Our target is thioredoxin, the small redox protein that reduces disulfide bonds in other proteins. Its sequence is: MAKAFTDSNFQTEVLSNDKLTIVDFWAEWCGPCRAIGPVIDELSKEYEGKVNIGKVNVDENPQVSMNYGITSIPAILFIKNGQVVDKLVGAQPKGNFVKKIEAHLN

The site is a patch of loops and neighboring helices beside the active-site cysteines. Against it we have a nanobody, which starts as: QVQLVESGGGMVQPGGSLRLSCAASGFSISNNYMSWVRRAPGKGPEWVSTINPDGDTKSYADSVKGRFTISRDNAKNTLYLQMNSLKPEDTALYYCATFLEEGDYYEYHWGQGTQVTVSS

Here is the predicted structure of the unmutated complex.
């Protein structure tokens, strides 16, 4: 299962993390968000120890969501050294996530 | 067809109070998390407050805690923000906002905003 990132733990779990971090912004009522959740969980297992992967519930964590300009969901941010380096919006096949991850691991 | 209309803004002196309203039409707010967001001159949007559908869970930005109170009246399809102890740094265009379905994703929707100006 992918980690839960929150308004309270984002600094510690994401911004202070030295690994590439993937953040899935979602909500309970969002069908397309729930469709990609299992893909994010798979990637979390596949990249364990290499990539920090988690999810932000936008209803419960509005501060993080607004700080990163999340106006559409599902949205996936790629964060490296505390900076957003890439973004995917909308439901995407797993291959697209893998491409982005591999591009930013180098 | 979907509309959010904010009202209740105005000019007020520091320490004053205002109550903002947001009337929703074209959808029912009853199942939505509703938020207030503000945009100060020359700044990007800043989250202010969020309330869950039932109204029993409320959250606030640190900059407004203890001074602002979010509330909702689902029967009237209306969201509110009571603003007390206003400061010059609260000067902004205030929007109510929610996510609404747009095909394969959800998009944040907001109204035209209502201007709040705090100055002596």
């Amino acid at each position: 299962m992918a980690k839960a990132f929150t308004d309270s733990n984002f600094q510690t779990e994401v911004l202070s993390n030295d690994k590439l971090t993937i953040v899935d912004f979602w909500a309970e009522w969002c069908g397309p968000c729930r469709a990609i959740g299992p893909v994010i969980d798979e990637l979390s297992k596949e990249y364990e120890g290499k990539v920090n992967i988690g999810k932000v519930n936008v209803d419960e964590n509005p501060q993080v969501s607004m700080n990163y300009g999340i106006t559409s969901i599902p949205a996936i941010l790629f964060i490296k050294n505390g900076q957003v380096v890439d973004k995917l919006v909308g439901a995407q096949p797993k291959g697209n996530f893998v491409k982005k991850i591999e591009a930013h691991l180098n | 067809q979907v509309q959010l209309v904010e009202s209740g803004g105005g000019m007020v002196q520091p320490g004053g109070s205002l109550r903002l309203s947001c009337a929703a039409s074209g959808f029912s707010i009853s199942n939505n998390y509703m938020s207030w967001v503000r945009r100060a001159p020359g700044k990007g949007p800043e989250w202010v407050s969020t309330i869950n559908p039932d109204g029993d869970t409320k959250s606030y930005a640190d900059s407004v805690k203890g001074r602002f109170t979010i509330s909702r009246d689902n029967a009237k399809n209306t969201l509110y923000l009571q603003m007390n102890s206003l400061k010059p740094e609260d000067t902004a265009l205030y929007y109510c906002a929610t996510f609404l379905e747009e095909g394969d994703y959800y998009e944040y929707h907001w109204g035209q905003g209502t201007q709040v100006t705090v100055s002596s």

All structures and effects here come from computation, with nothing measured by experiment. Numbering is sequential along each chain, not by an antibody scheme.

In the starting model, the binder's CDR3 loop lays Phe99 against target Trp29, Val58, Thr71, Ser72 and Ile73, while its Tyr106 and Tyr108 make backbone-to-backbone hydrogen bonds with target Ile73 and Thr71, respectively. In the framework, Val37 and Pro45 meet target Met66, and Trp47 covers target Pro62 and Gln63. Each step begins from the best design so far, our baseline.

We begin with Thr50 to Ile in CDR2 and Tyr106 to Val in CDR3. Built from the baseline, this variant is predicted to be the weaker binder. Thr50 only grazes target Asp59 and Pro62, but Tyr106 rests against target Trp29, Cys30 and Ile73. Valine may be too short to cover that hydrophobic patch, although the variant cannot be placed reliably enough to tell.

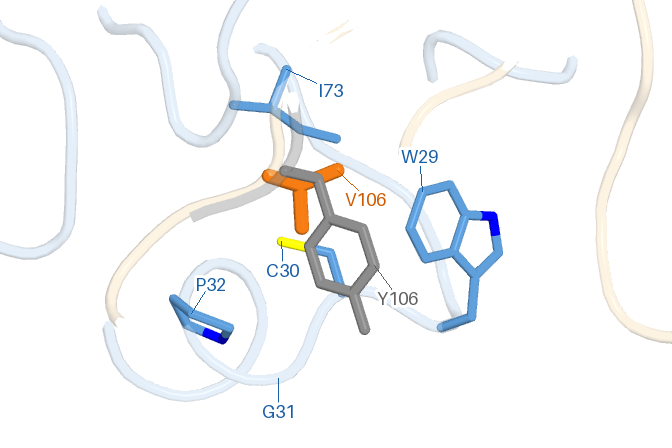
Tyr106 to Val beside target Trp29, Cys30 and Ile73, with the old side chain gray, the new one orange and the target's residues blue. Here and below, any dashes link polar atoms that lie close in one sampled model; a bond that most other predictions lack is treated as absent in the text.

Next, Ser59 to Met in CDR2 with Glu107 to Asp in CDR3 is predicted to disfavor binding. The binder's Ser59 has no lasting contact, and Glu107 just brushes target Thr71 and Ser72. Aspartate keeps the charge on a shorter side chain. With no dependable model of the variant, such slight contacts leave the loss unexplained.

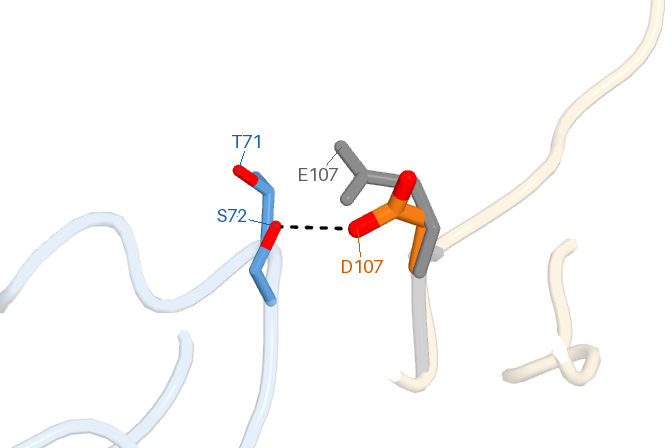
Glu107 to Asp beside target Thr71 and Ser72.

The mutations Asn32 to Tyr in CDR1 and Glu102 to Ser in CDR3 compromise predicted affinity. One adds a ring and the other removes a charge, but neither original residue steadily touches the target, and the variant's placement is uncertain. The contacts offer no reason.

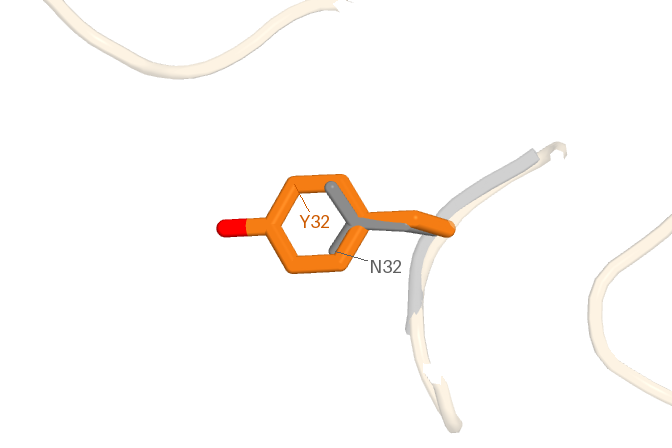
Asn32 to Tyr, with no target residue near enough to draw.

Now take Tyr33 to Leu in CDR1, with Ser59 to Glu. The computed verdict is an impaired binder. Tyr33 lies against target Asp59, so losing its ring may cost packing, and the added negative charge may be unwelcome at a site containing acidic residues. We have no trustworthy structure to check either idea.

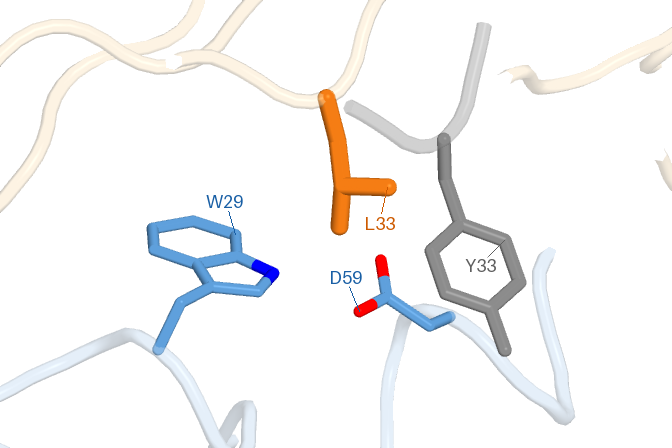
Tyr33 to Leu beside target Trp29 and Asp59.

So, Glu107 to Arg with Tyr108 to Glu, versus the baseline: the variant is predicted to bind far more weakly. Besides its backbone bond, Tyr108 leans on target Met66 and Thr71. The new contacts are unresolved, but a carboxylate is plausibly a poor substitute for a ring beside methionine. The charge reversal next door may also contribute.

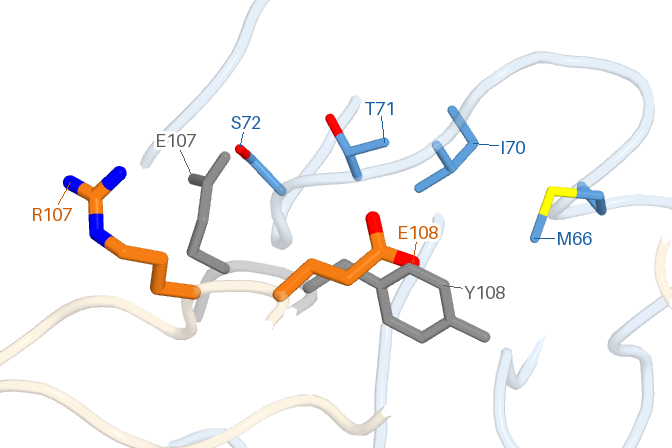
Tyr108 to Glu and Glu107 to Arg, laid onto the earlier design's pose, near target Met66, Thr71 and Ser72.

The next step combines Pro53 to Gly in CDR2 with Glu107 to Tyr, and gives what is expected to be a weaker binder. Pro53 makes no stable contact, and Glu107 only skims target Thr71 and Ser72. Glycine could loosen CDR2, but without a settled binding geometry that remains a guess.

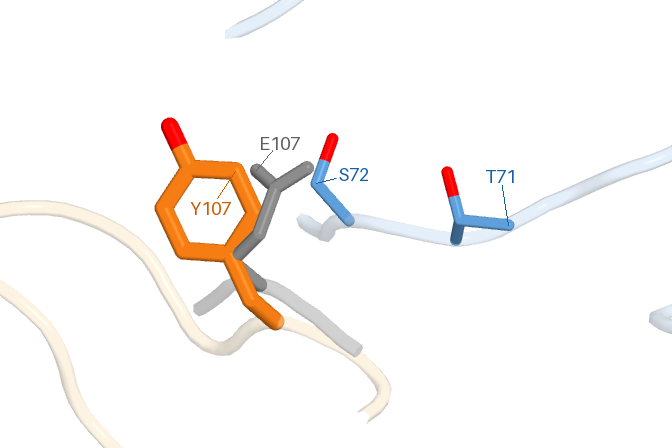
Glu107 to Tyr near target Thr71 and Ser72.

Tyr33 to Asp together with Phe99 to Leu strongly disfavors modelled binding. Phe99 sits amid target Trp29, Val58 and Ile73, where leucine would offer less surface. Aspartate at binder position 33 would also put like charge near target Asp59. Either could hurt, and the variant has no clear placement.

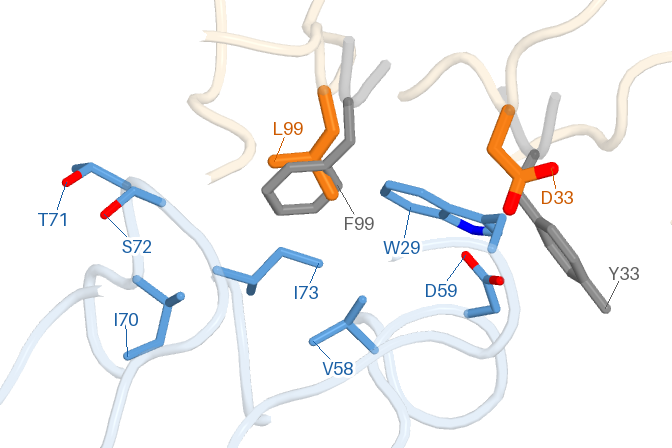
Phe99 to Leu and Tyr33 to Asp with target Trp29, Val58, Asp59 and Ile73.

Glu107 to Leu and Tyr108 to Ile lower the predicted affinity. Position 107 has only a light touch, whereas 108 gives up the ring lying on target Met66 and Thr71. The new arrangement is uncertain, but the result suggests that hydrophobic character alone may not replace tyrosine's reach.

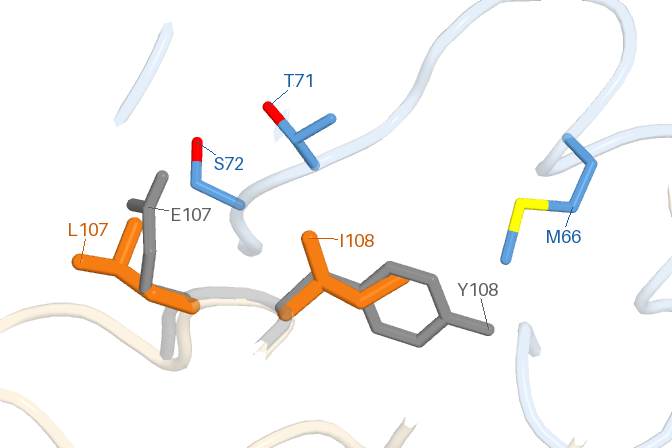
Tyr108 to Ile and Glu107 to Leu with target Met66, Thr71 and Ser72.

For Thr50 to Val with Tyr106 to Trp, the computed verdict is a poorer binder. Valine removes a hydroxyl near target Asp59, and tryptophan may be too bulky where tyrosine meets target Trp29, Cys30 and Ile73. No reliable complex emerges to separate these possibilities.

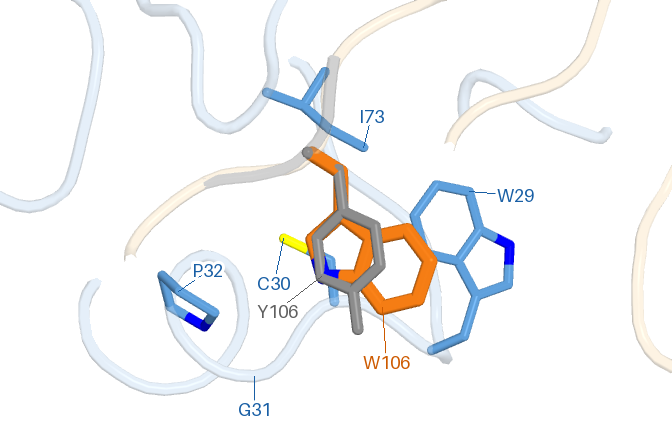
Tyr106 to Trp beside target Trp29, Cys30 and Ile73.

Compare Ser59 to Tyr plus Phe99 to His with the baseline, still our starting design: predicted binding is far weaker. The binder's Ser59 holds no steady contact, while histidine would bring a smaller, more polar ring to target Val58 and Ile73. That is a plausible mismatch, though we cannot say where this variant sits.

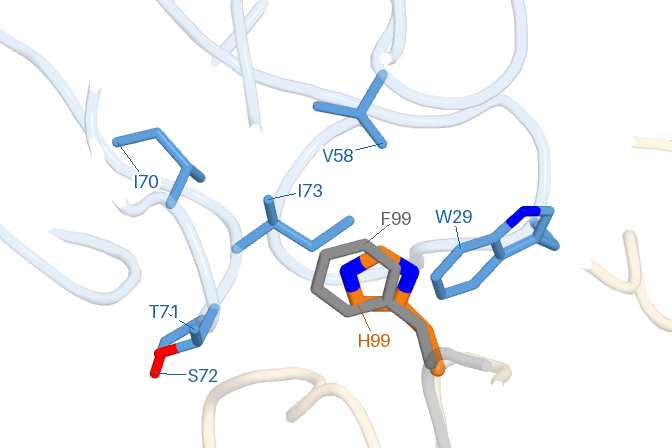
Phe99 to His among target Trp29, Val58, Thr71 and Ile73.

From the same baseline come Phe99 to Trp and Tyr106 to Met. This variant is predicted to be much the stronger binder. Trp99 keeps the contacts with target Val58, Thr71, Ser72 and Ile73, and exchanges target Trp29 for Ile70. Met106 preserves tyrosine's packing partners and its backbone bond to target Ile73, while binder Tyr105 eases off target Ser72. Perhaps the larger ring fills its space better as flexible methionine adapts nearby. The credit belongs to the pair, and both enter the baseline.

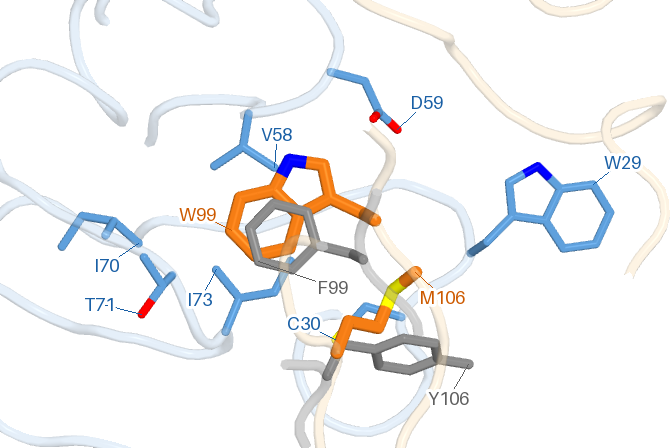
Phe99 to Trp and Tyr106 to Met with target Trp29, Cys30, Val58, Ile70 and Ile73.

Asn31 to Met in CDR1, with Tyr105 to His in CDR3, is predicted to favor binding. Position 31 touches target Trp29 before and after, and methionine may suit that aromatic surface better than an amide. His105, like the tyrosine, only grazes target Pro32, Ser72, Ile73 and Pro74. Elsewhere, binder Glu107 settles against target Ser72, and Met106 loses its packing with target Trp29. Both mutations are carried forward.

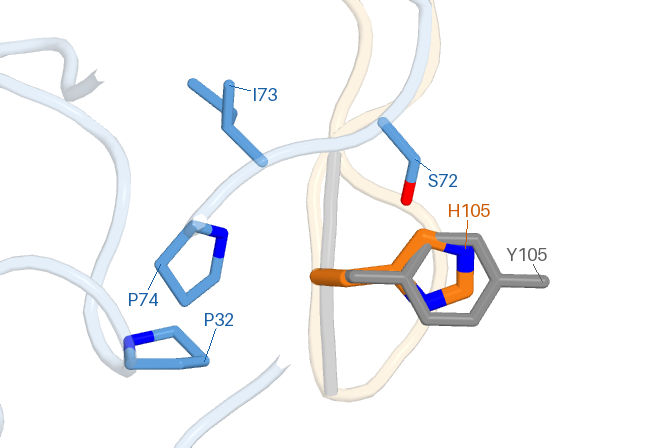
Tyr105 to His near target Pro32, Ser72, Ile73 and Pro74.

The CDR3 mutations Trp99 to Ser and Asp104 to Arg severely compromise predicted affinity. Asp104 scarcely reaches target Pro32, whereas Trp99 spans target Val58 and Ile70 through Ile73. Serine would probably leave much of that surface uncovered, though the variant yields no dependable geometry. The baseline stays.

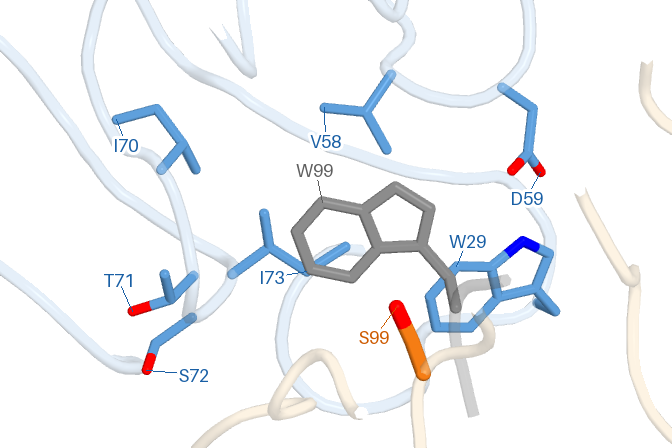
Trp99 to Ser with target Val58 and Ile70 through Ile73.

Now Tyr33 to Lys with Tyr108 to Val. The computed verdict is a greatly impaired binder. Tyr33 in this baseline touches target Asp59 and Glu60; lysine forms a salt bridge to Asp59 but loses Glu60. Val108 keeps its packing and backbone bond with target Thr71 but no longer reaches target Met66. Framework contacts change too: Pro45 and Trp47 gain backbone hydrogen bonds to target Gln63, and Trp47 shifts its packing from Gln63 to Met66. The new polar bonds apparently fail to repay the loss of the rings, so we keep the tyrosines.

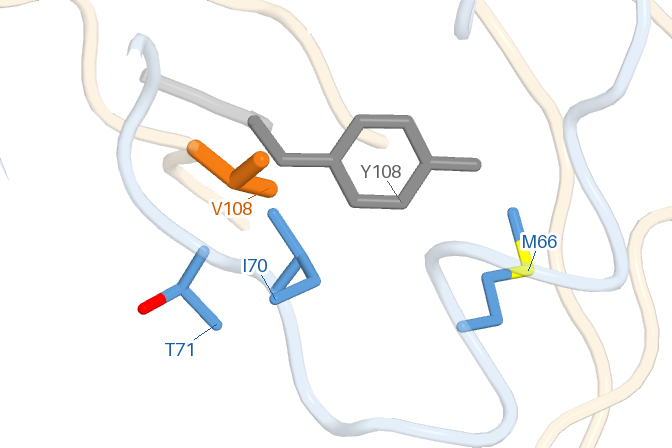
Tyr108 to Val beside target Met66, Ile70 and Thr71.

So, Met31 to Asp with Met106 to Tyr, versus the baseline: the variant is expected to bind far less tightly. Asp31 loses hold of target Trp29, and binder Tyr33 loses target Glu60. Yet Tyr106 retains methionine's contacts, lies against target Trp29 and hydrogen-bonds to its backbone, and binder Trp99 also reaches that residue. Added contacts need not mean a better design. Losing Met31 may outweigh them, or tyrosine may fit less well alongside Trp99. Neither mutation is kept.

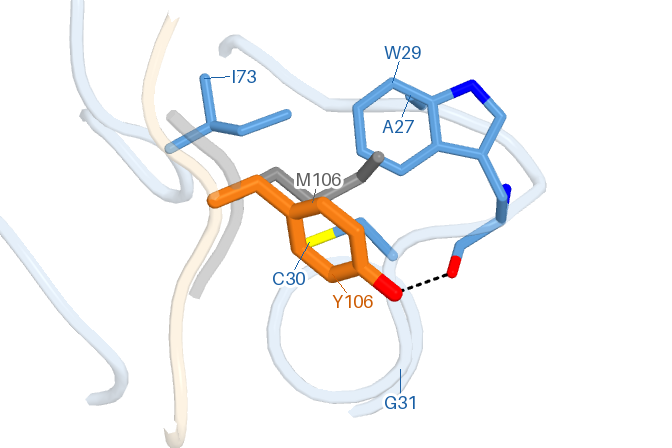
Met106 to Tyr beside target Trp29, Cys30 and Ile73.

Building Trp99 to Phe and Asp104 to Met into the baseline gives a much weaker predicted binder. Phe99 retains target Val58, Thr71 and Ile73 but loses Ile70 and Ser72, while binder Met106 regains target Trp29. Position 104 hardly touches target Pro32 in either form. This points toward ring size at 99, without excluding an effect of the lost aspartate.

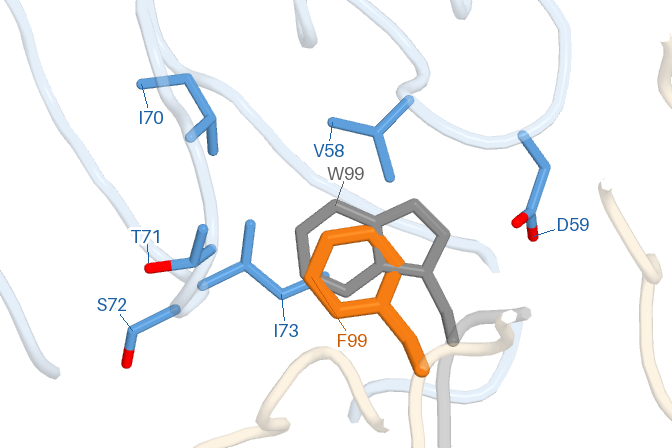
Trp99 to Phe with target Val58 and Ile70 through Ile73.

The best design overall therefore carries Asn31 to Met, Phe99 to Trp, Tyr105 to His and Tyr106 to Met. It is predicted to bind far better than the start, with moderate confidence in the modelled interface. Its sequence is: QVQLVESGGGMVQPGGSLRLSCAASGFSISMNYMSWVRRAPGKGPEWVSTINPDGDTKSYADSVKGRFTISRDNAKNTLYLQMNSLKPEDTALYYCATWLEEGDHMEYHWGQGTQVTVSS

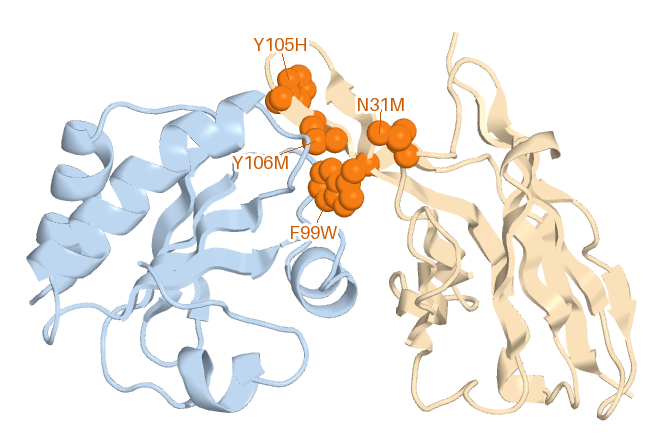
The whole final complex, with the target pale blue, the binder pale orange and the side chains that differ from the start as orange spheres.

What does this thioredoxin want from a binder? The predictions favor a CDR3 whose backbone pairs with target Thr71 and Ile73, carrying a large aromatic at 99, flexible methionine at 106 against target Cys30 and Ile73, and tyrosine at 108 reaching target Met66. Around that core, they favor Glu107 hydrogen-bonding to target Ser72, hydrophobic Met31 on target Trp29, and Tyr33 along target Asp59 and Glu60. Framework Val37, Pro45 and Trp47, never varied here, cover the target helix bearing Pro62, Gln63 and Met66.

They disfavor smaller or more polar residues at 99, valine or tryptophan at 106, aspartate at 31, and giving up the rings at 33 and 108, even for a salt bridge. Since the mutations all came in pairs, each single-position preference remains an inference.